Biochemist: This site on a DUF2634 domain-containing protein from Eubacteriales mixes acidic side chains, aromatic rings and exposed backbone. How can an antibody Fv cover the greasy parts while satisfying the polar ones?

The target: MSISNINQFNWIDSFLSDISIRSNNVQMRIIAEESVTYKLSFIEYIALEYIGHWDESIIESIQADLQGELIEKALSEVKKNYLDTEIPFCEKHIYDTWIQVNIKISDGGEVKVVCKDITIEVTSE

The starting Fv: VH: EVQLVESGGGLVQPGGSLRLSCAASGFTSTVNITHWVRQAPGKGLEWVASINTNSGNTYYADSVKGRFTISADTSKNTAYLQMNSLRAEDTAVYYCARLDVTITGNSITRTRYWGQGTLVTVSS VL: DIQMTQSPSSLSASVGDRVTITCRASQDIRRRLAWYQQKPGKAPKLLIYSASTLQSGVPSRFSGSRSGTDFTLTISSLQPEDFATYYCQQSHPRKPMWTFGQGTKVEIK

The two are predicted to dock like this:
């Protein structure tokens, strides 16, 4: 499970270079020392929050948890949208285990994602 | 087994040229960054040059700019250091180093591998 | 250019001693500092990267810390196998470019 990979790794002073938002996934590129690039894919996301962007984002920490305030908020909106639009929404999706990922940026910015799964790839730029 | 093997060192006169090789084997990571670091006899470590093989970008210490050229052949998993206009102060053991990054279900592991070095002697 | 001033240049200590080695950067490098150990006739061995992250397989008696532009390698209880030369190494923020400190030779009394 990628939560352990994320929580045990030292992300300090890496850069959040790109956020790519697709219909079902969010992808982020994080550039570490020596141009080592981590590609994080947040699978089946239901929330993305990015507050406090300043400049190129230097990462202070990344933490993933099975609990979080944005999980509750995001699921409330998903339930509301299902009921308001009458679009079928599988009950399994509402009761699935969700991951909240918090990316703290030096100088106060923060990115939060709520998703079902996380994958990590590594390359060099 | 992960290995880096340097070759191509030897004795050369000032103004001469040598090409060093750094052959890599057993690397599984898609990270492909190679460094050359040298150490003159009885002296400290000095970074010389680096290549990011994925981007093709090259980087040099000021002491070797214009004289040394780093390159790579991905089909042979080998990096090269072409050393021209050699000077007595280039006498050193030359090491190559490469980062391997492994992602498992439990951790991200970074390991820096080094070769055993190849001696370059520049003397009249 | 960033200069790394490493001190002391040499020290002697007894087994069991706490040993501290310092590197000072000429300007802010955040946490982009590594510590290497080198024994005679061998290639350098990475001990610590990102100022304080212990490399896998390195004994826990080694630790690194940062205070501003001052970086410290600490060996909490010196062992006979820790006789070696230690180097700090700074990395450029975005490029694979390095600068080494001058080295510290640790000798066992």
């Amino acid at each position: 499970m990628s939560i352990s990979n994320i929580n045990q790794f030292n992300w300090i002073d890496s850069f959040l270079s790109d956020i790519s938002i697709r219909s079902n996934n969010v992808q982020m590129r994080i550039i570490a020392e020596e141009s080592v690039t981590y590609k994080l894919s947040f699978i089946e996301y239901i929330a993305l929050e990015y507050i406090g962007h300043w400049d190129e984002s230097i990462i202070e920490s990344i933490q993933a948890d099975l609990q979080g305030e944005l999980i509750e908020k995001a699921l409330s909106e998903v339930k509301k949208n299902y009921l308001d639009t009458e679009i079928p929404f599988c009950e399994k999706h509402i009761y699935d285990t969700w991951i909240q990922v918090n990316i703290k940026i030096s100088d106060g910015g923060e990115v939060k994602v709520v998703c079902k799964d996380i994958t990590i790839e590594v390359t060099s730029e | 087994e992960v290995q880096l093997v340097e070759s191509g060192g030897g004795l050369v006169q000032p103004g001469g040229s040598l090409r060093l090789s750094c052959a890599a084997s057993g690397f599984t990571s898609t990270v492909n960054i190679t460094h050359w670091v040298r150490q003159a006899p009885g002296k400290g470590l000095e970074w010389v040059a680096s290549i990011n093989t994925n981007s093709g970008n090259t980087y040099y210490a000021d002491s070797v700019k214009g004289r040394f050229t780093i390159s790579a052949d991905t089909s042979k998993n080998t990096a090269y250091l072409q050393m021209n206009s050699l000077r007595a102060e280039d006498t050193a053991v030359y090491y190559c180093a490469r980062l391997d990054v492994t992602i498992t279900g439990n951790s991200i592991t970074r390991t820096r591998y080094w070769g055993q070095g190849t001696l370059v002697t520049v003397s009249s | 250019d960033i200069q790394m001033t490493q001190s002391p240049s040499s020290l002697s200590a007894s087994v069991g001693d706490r040993v501290t080695i310092t590197c000072r950067a000429s300007q802010d490098i955040r946490r982009r500092l590594a510590w290497y150990q080198q024994k005679p006739g061998k290639a350098p061995k990475l001990l610590i990267y990102s100022a304080s992250t212990l490399q896998s397989g390195v004994p826990s008696r080694f630790s690194g810390s940062r205070s501003g532009t001052d970086f410290t390698l600490t060996i909490s209880s010196l062992q006979p196998e820790d006789f070696a030369t230690y180097y700090c190494q700074q990395s450029h923020p975005r490029k694979p470019m390095w600068t080494f400190g001058q080295g510290t030779k640790v000798e066992i009394k």

Structural biologist: Every structure and binding effect here is a computational prediction, not a measurement. H: and L: mark the antibody's heavy and light chains, and target residues have no prefix. Numbering is sequential along each chain. The reference is the best design so far.

Biochemist: Which binds more tightly, the starting reference or H:S29T + H:R110E?

Structural biologist: Neither; they are predicted to be about equivalent. H:Thr29 loses serine's faint contact with Val122. H:Glu110 still lies against Phe9 and adds a hydrogen bond to Tyr38, but sits near the like-charged Glu33. H:Thr30 and H:Val31 lose contacts while H:Ile33 and H:Asn54 gain some, so the effects may cancel.

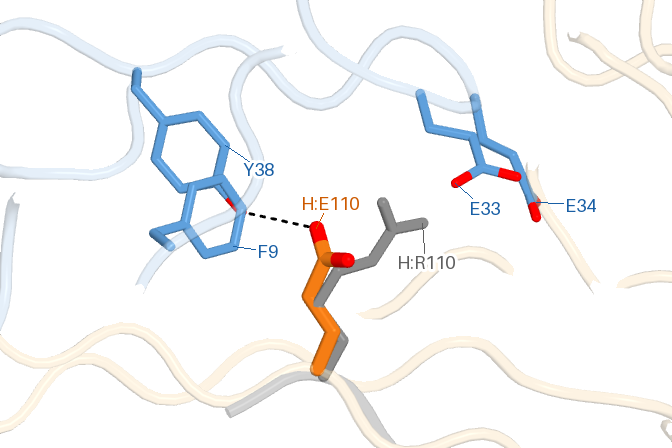
H:R110E, with the old side chain gray, the new one orange, and target residues Phe9, Glu33, Glu34 and Tyr38 blue. These views use one predicted model apiece and draw its polar contacts as dashes; the text goes by what most predictions agree on, which may be fewer bonds.

Biochemist: Does H:N54Q + H:I103W favour or disfavour binding?

Structural biologist: It strongly disfavours predicted binding. H:Asn54 hydrogen-bonds to Thr123 and Ser124, while H:Ile103 rests on Ile120, Glu121 and Val122. Larger residues may fit this strand poorly, but the candidate cannot be placed reliably, so its contacts are unknown.

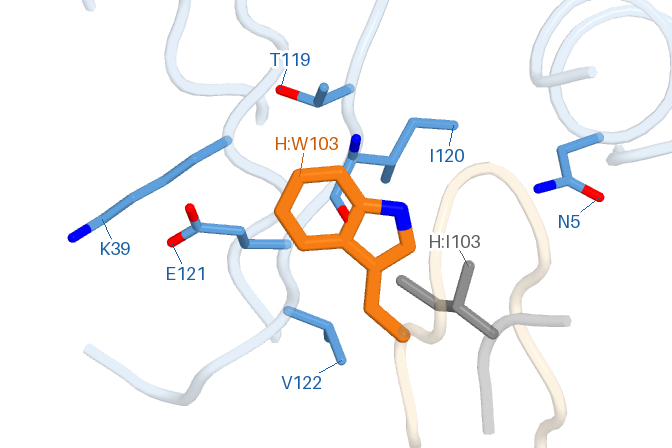
H:I103W overlaid on the reference pose, near Ile120, Glu121 and Val122.

Biochemist: Is H:V101R + L:R94T worth synthesizing for tighter binding?

Structural biologist: No, it is expected to bind far worse. H:Val101 normally meets Tyr38 and Val122, while L:Arg94 touches Phe15, bonds through its backbone to Ser35 and pairs with Glu56. No dependable pose emerges. Burying a charge at H:101 could be costly, though either change may contribute.

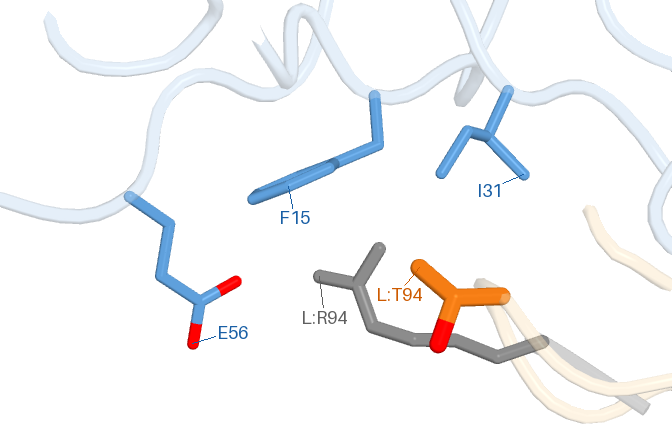
L:R94T with Phe15, Ile31 and Glu56.

Biochemist: Does H:N54T + H:L99V weaken the interaction?

Structural biologist: Yes, greatly, in the prediction. Threonine may not reproduce the hydrogen bonds from H:Asn54 to Thr123 and Ser124. H:Leu99 only grazes Val36, but could support its own loop. With the new pose uncertain, both ideas are inferences.

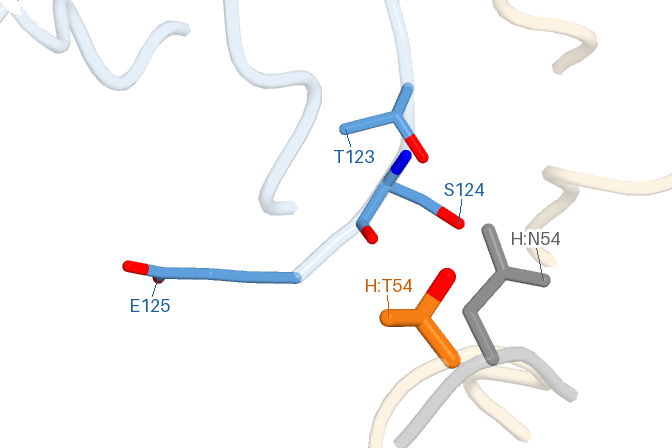
H:N54T overlaid on the reference pose, beside Thr123, Ser124 and Glu125.

Biochemist: What is the effect of L:S91K + L:R94F?

Structural biologist: Neutral, as modelled. Where serine only brushes Glu33, L:Lys91 forms salt bridges to Glu33 and Glu34. L:Phe94 keeps the Phe15 and Ser35 contacts but gives up the Glu56 bridge. L:Trp98 gains a hydrogen bond to Glu34, while CDR-H3, the third heavy-chain binding loop, loses bonds to Ser4 and Asn5. The trade seems even, and the reference stays.

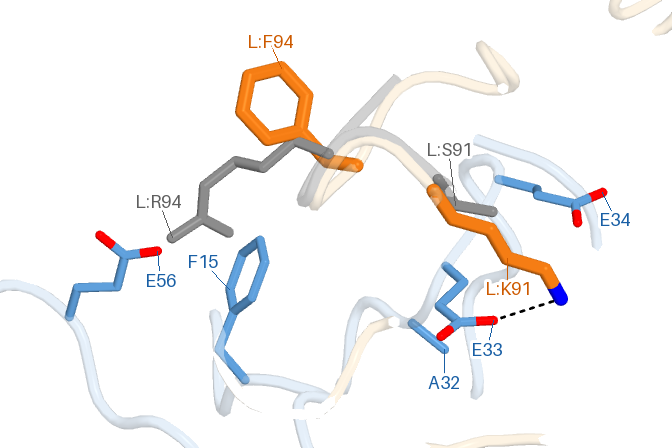
L:S91K + L:R94F with Phe15, Glu33, Glu34 and Glu56.

Biochemist: Compare L:P93L with the reference: which binds more tightly?

Structural biologist: The candidate is predicted to, and becomes the reference. Proline makes no lasting contact, whereas L:Leu93 lightly touches Ala32, Glu33 and Glu34. L:Trp98 gains a hydrogen bond to Glu34, and H:Gly105 a backbone bond to Asn5, while H:Asn106 and H:Ser107 lose theirs to that helix. Removing proline may let the light-chain loop settle better.

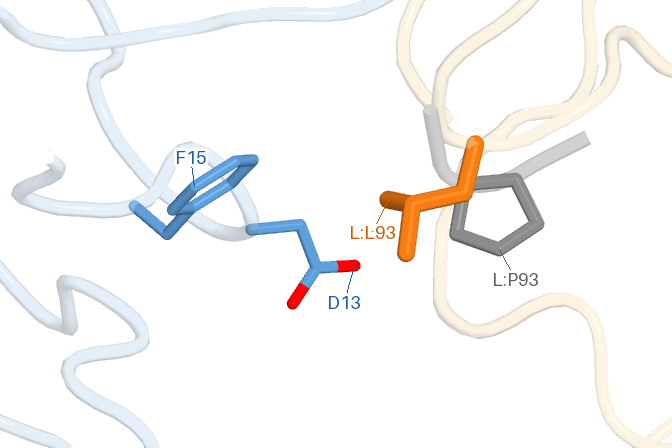
L:P93L with Asp13 and Phe15.

Biochemist: Comment on whether H:I108Q + L:R30H favours binding.

Structural biologist: Computed binding is heavily disfavoured. H:Ile108 nestles against Asn5, Phe9 and Trp11, and L:Arg30 against Asp13. A polar amide probably suits that aromatic patch poorly, but there is no trustworthy pose, and histidine may share the blame.

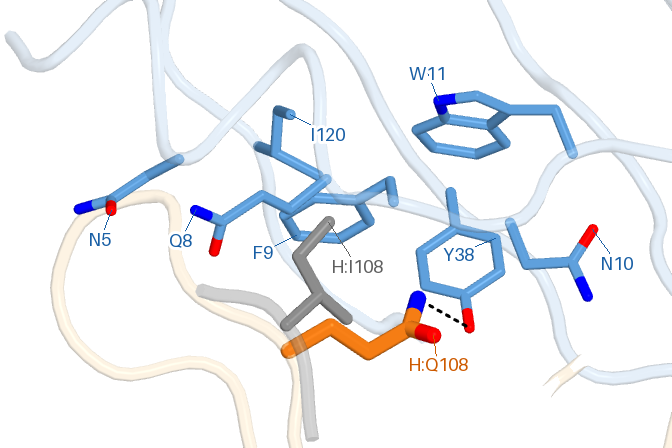
H:I108Q among Asn5, Phe9, Trp11 and Tyr38.

Biochemist: Would H:N106D + H:S107P be worth making?

Structural biologist: No, it is predicted to bind worse. H:Asp106, like asparagine, only skims Ser4, Asn5 and Gln8, now also grazing Met1. H:Pro107 touches Gln8 more loosely than serine does. H:Thr104 and H:Gly105 lose their backbone bonds to Asn5, and H:Ile108 leaves Trp11, suggesting that the loop shifts.

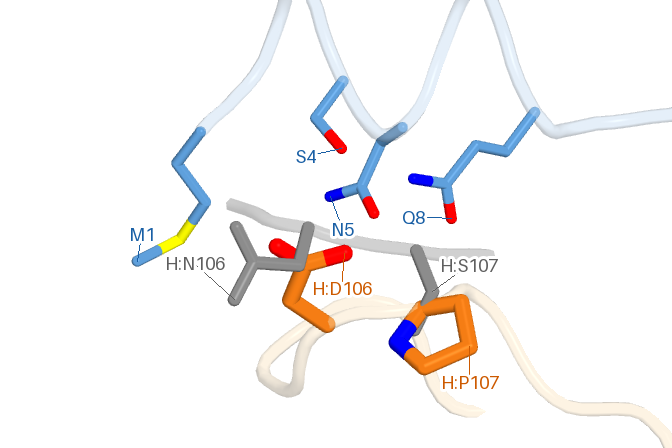
H:N106D + H:S107P with Met1, Ser4, Asn5 and Gln8.

Biochemist: Does H:V101F weaken the interaction?

Structural biologist: Yes, the modelled interaction weakens sharply. The ring keeps valine's Tyr38 and Val122 contacts and adds Phe9 and Val36. Other residues gain contacts too, yet H:Thr104 and H:Gly105 lose their bonds to Asn5, and H:Ile108 loses Trp11. The extra bulk apparently displaces the rest of the loop.

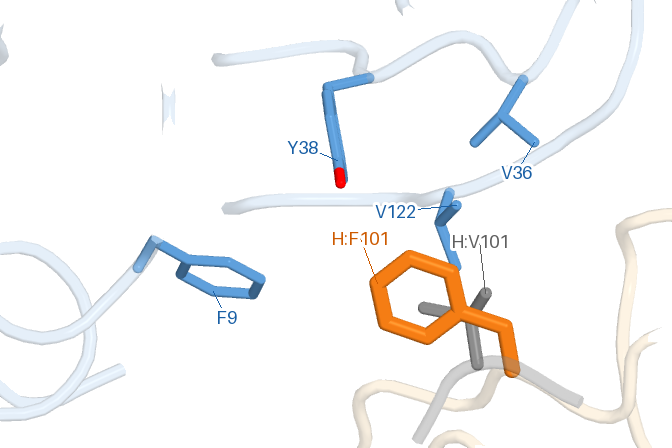
H:V101F with Phe9, Val36, Tyr38 and Val122.

Biochemist: What does L:P96S do to binding?

Structural biologist: Negative, by a large predicted margin. L:Pro96 presses against Glu34, and its ring restrains the backbone. Serine may sacrifice both packing and loop shape, though its placement is unresolved.

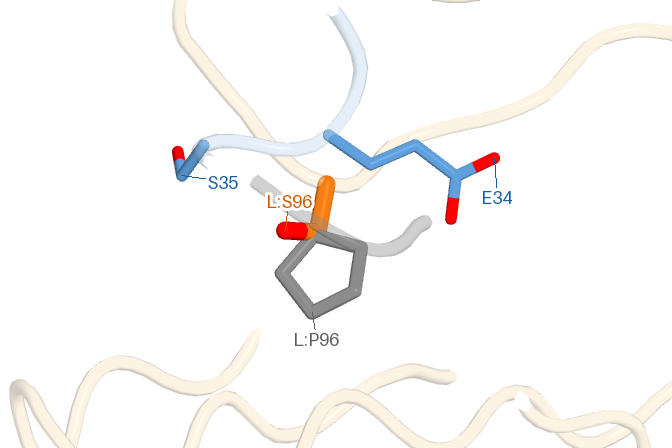
L:P96S beside Glu34 and Ser35.

Biochemist: Which is tighter, H:T30L + L:W98H or the reference?

Structural biologist: The reference, by far, according to the prediction. H:Thr30 hydrogen-bonds to the Val122 backbone and touches Thr123, while L:Trp98 both covers Glu34 and bonds to it. Leucine lacks the hydroxyl and histidine offers less surface. Either could matter, and no convincing pose settles it.

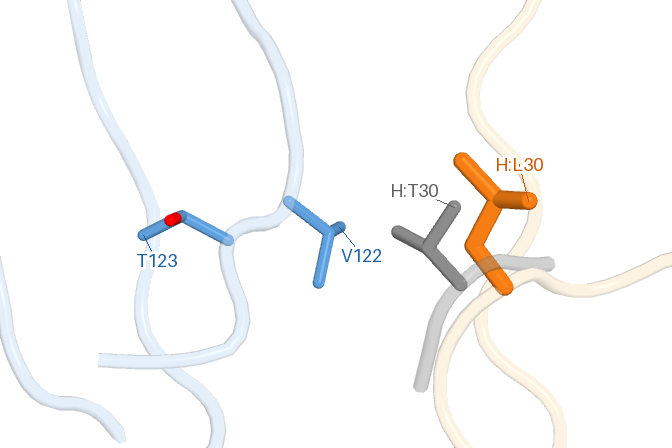
H:T30L beside Val122 and Thr123.

Biochemist: Is binding favoured or disfavoured by H:T30D + H:I108F?

Structural biologist: It is predicted to be severely disfavoured. Aspartate cannot donate threonine's hydrogen bond to Val122, and phenylalanine may crowd the space isoleucine fills beside Phe9 and Trp11. The candidate's geometry is too uncertain to confirm either.

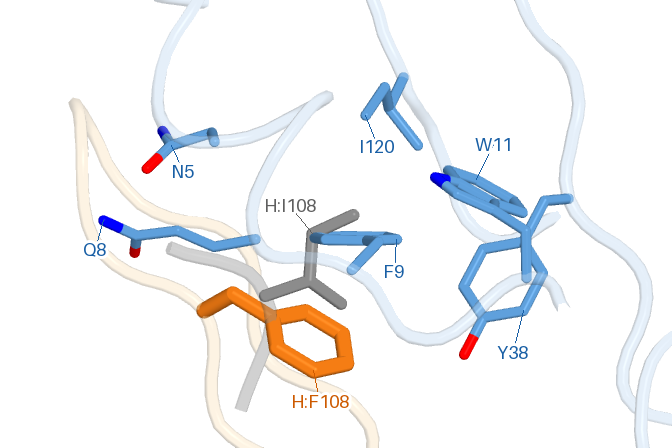
H:I108F among Asn5, Phe9, Trp11 and Tyr38.

Biochemist: If I want tighter binding, is H:T30S + H:S107A worth synthesizing?

Structural biologist: Yes, likely; predicted binding improves, and this becomes the reference. H:Ser30 loses threonine's hydrogen bond and only brushes Val122, Thr123 and Ser124. H:Ala107 rests on Gln8 just as serine does. These contacts don't explain the gain, and neither change can be credited alone.

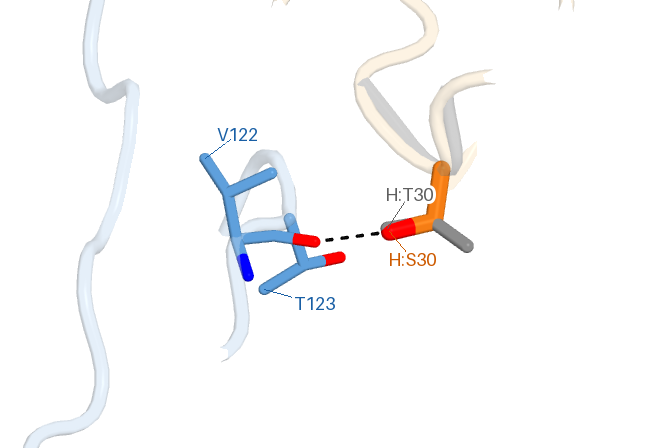
H:T30S beside Val122 and Thr123.

Biochemist: Does L:R32P + L:Y49G weaken the interaction?

Structural biologist: No, it is essentially unaffected in the model, so the reference stays. L:Pro32 sits more snugly against Glu33 than arginine does. Framework position L:49 makes no persistent target contact with either residue.

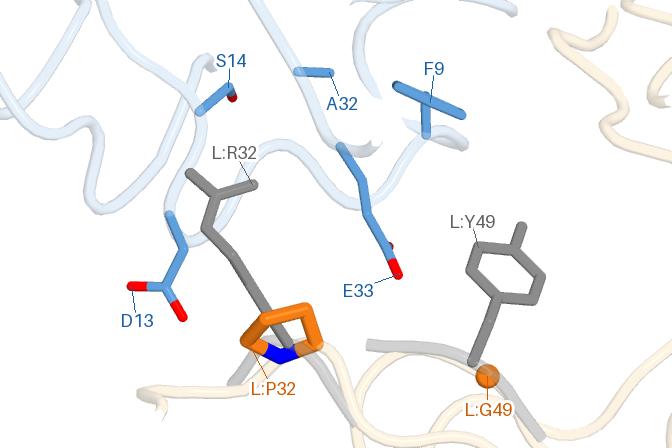
L:R32P + L:Y49G with Phe9, Asp13, Ala32 and Glu33.

Biochemist: A verdict on the effect of H:I108M?

Structural biologist: Negative; the computed loss is large. Isoleucine contacts Asn5, Phe9, Trp11 and Tyr38, with a backbone bond to Gln8, whereas methionine keeps only Phe9. H:Val101 also loses Tyr38, H:Gly105 loses Asn5, and H:Ala107 loses Gln8. Methionine is hydrophobic too, so isoleucine's compact, branched shape probably matters.

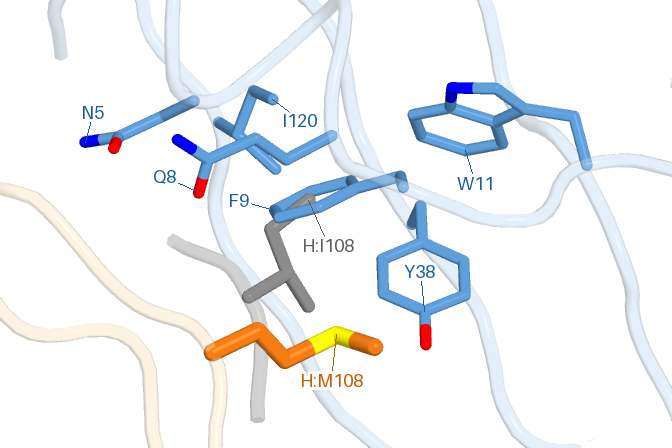
H:I108M among Asn5, Gln8, Phe9, Trp11 and Tyr38.

Biochemist: Compare H:N106T + H:R110P with the reference: which binds more tightly?

Structural biologist: The candidate, by prediction, so it becomes the reference. H:Thr106 skims Ser4, Asn5 and Gln8 much as asparagine does. H:Arg110 by now only grazes Glu34, while H:Pro110 lies against Phe9. That packing or a stiffer loop may help, but neither change is tested alone.

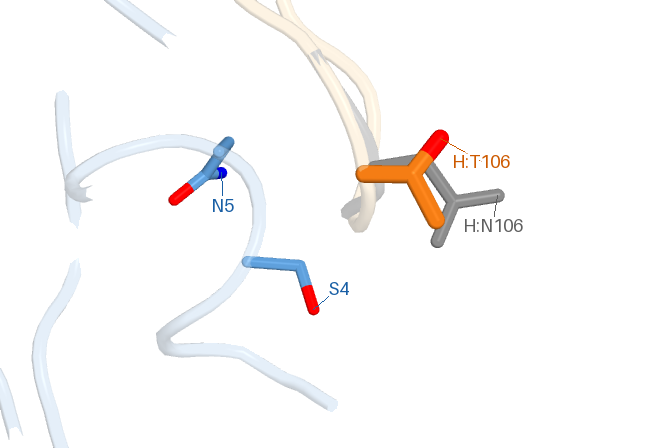
H:N106T beside Ser4 and Asn5.

Biochemist: Which design is best overall?

Structural biologist: The one carrying H:T30S + H:N106T + H:S107A + H:R110P + L:P93L. It is predicted to bind far better than the start, with a confidently modelled interface.

Its sequence: VH: EVQLVESGGGLVQPGGSLRLSCAASGFTSSVNITHWVRQAPGKGLEWVASINTNSGNTYYADSVKGRFTISADTSKNTAYLQMNSLRAEDTAVYYCARLDVTITGTAITPTRYWGQGTLVTVSS VL: DIQMTQSPSSLSASVGDRVTITCRASQDIRRRLAWYQQKPGKAPKLLIYSASTLQSGVPSRFSGSRSGTDFTLTISSLQPEDFATYYCQQSHLRKPMWTFGQGTKVEIK

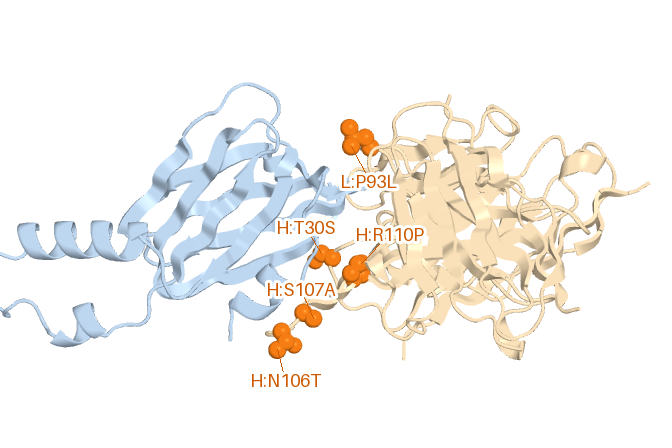
The final complex, with the target pale blue, the binder pale orange and side chains that differ from the start as orange spheres.

Biochemist: What does this target want from a binder?

Structural biologist: The predictions favour compact, branched hydrophobic residues in CDR-H3: H:Val101 against Tyr38 and Val122, and H:Ile108 against Phe9, Trp11 and Tyr38. They also favour L:Pro96 against Glu34. Single changes support each of these. The case for keeping H:Ile103 on Ile120 and Val122, the H:Asn54 amide on Thr123 and Ser124, and the L:Trp98 ring on Glu34 is less direct, since it rests on paired changes. H:Arg112 supplies a salt bridge to Glu34, but is never varied.

The predicted gains come from positions around those anchors: leucine at L:93, small residues at H:30 and H:107 together, and threonine at H:106 with proline at H:110. Avoid bulk or charge at H:101, and replacements for H:Ile108, even greasy ones. Judge proline position by position, and don't assume that extra packing or salt bridges will help, because here they can come with a looser modelled hold on the helix around Asn5.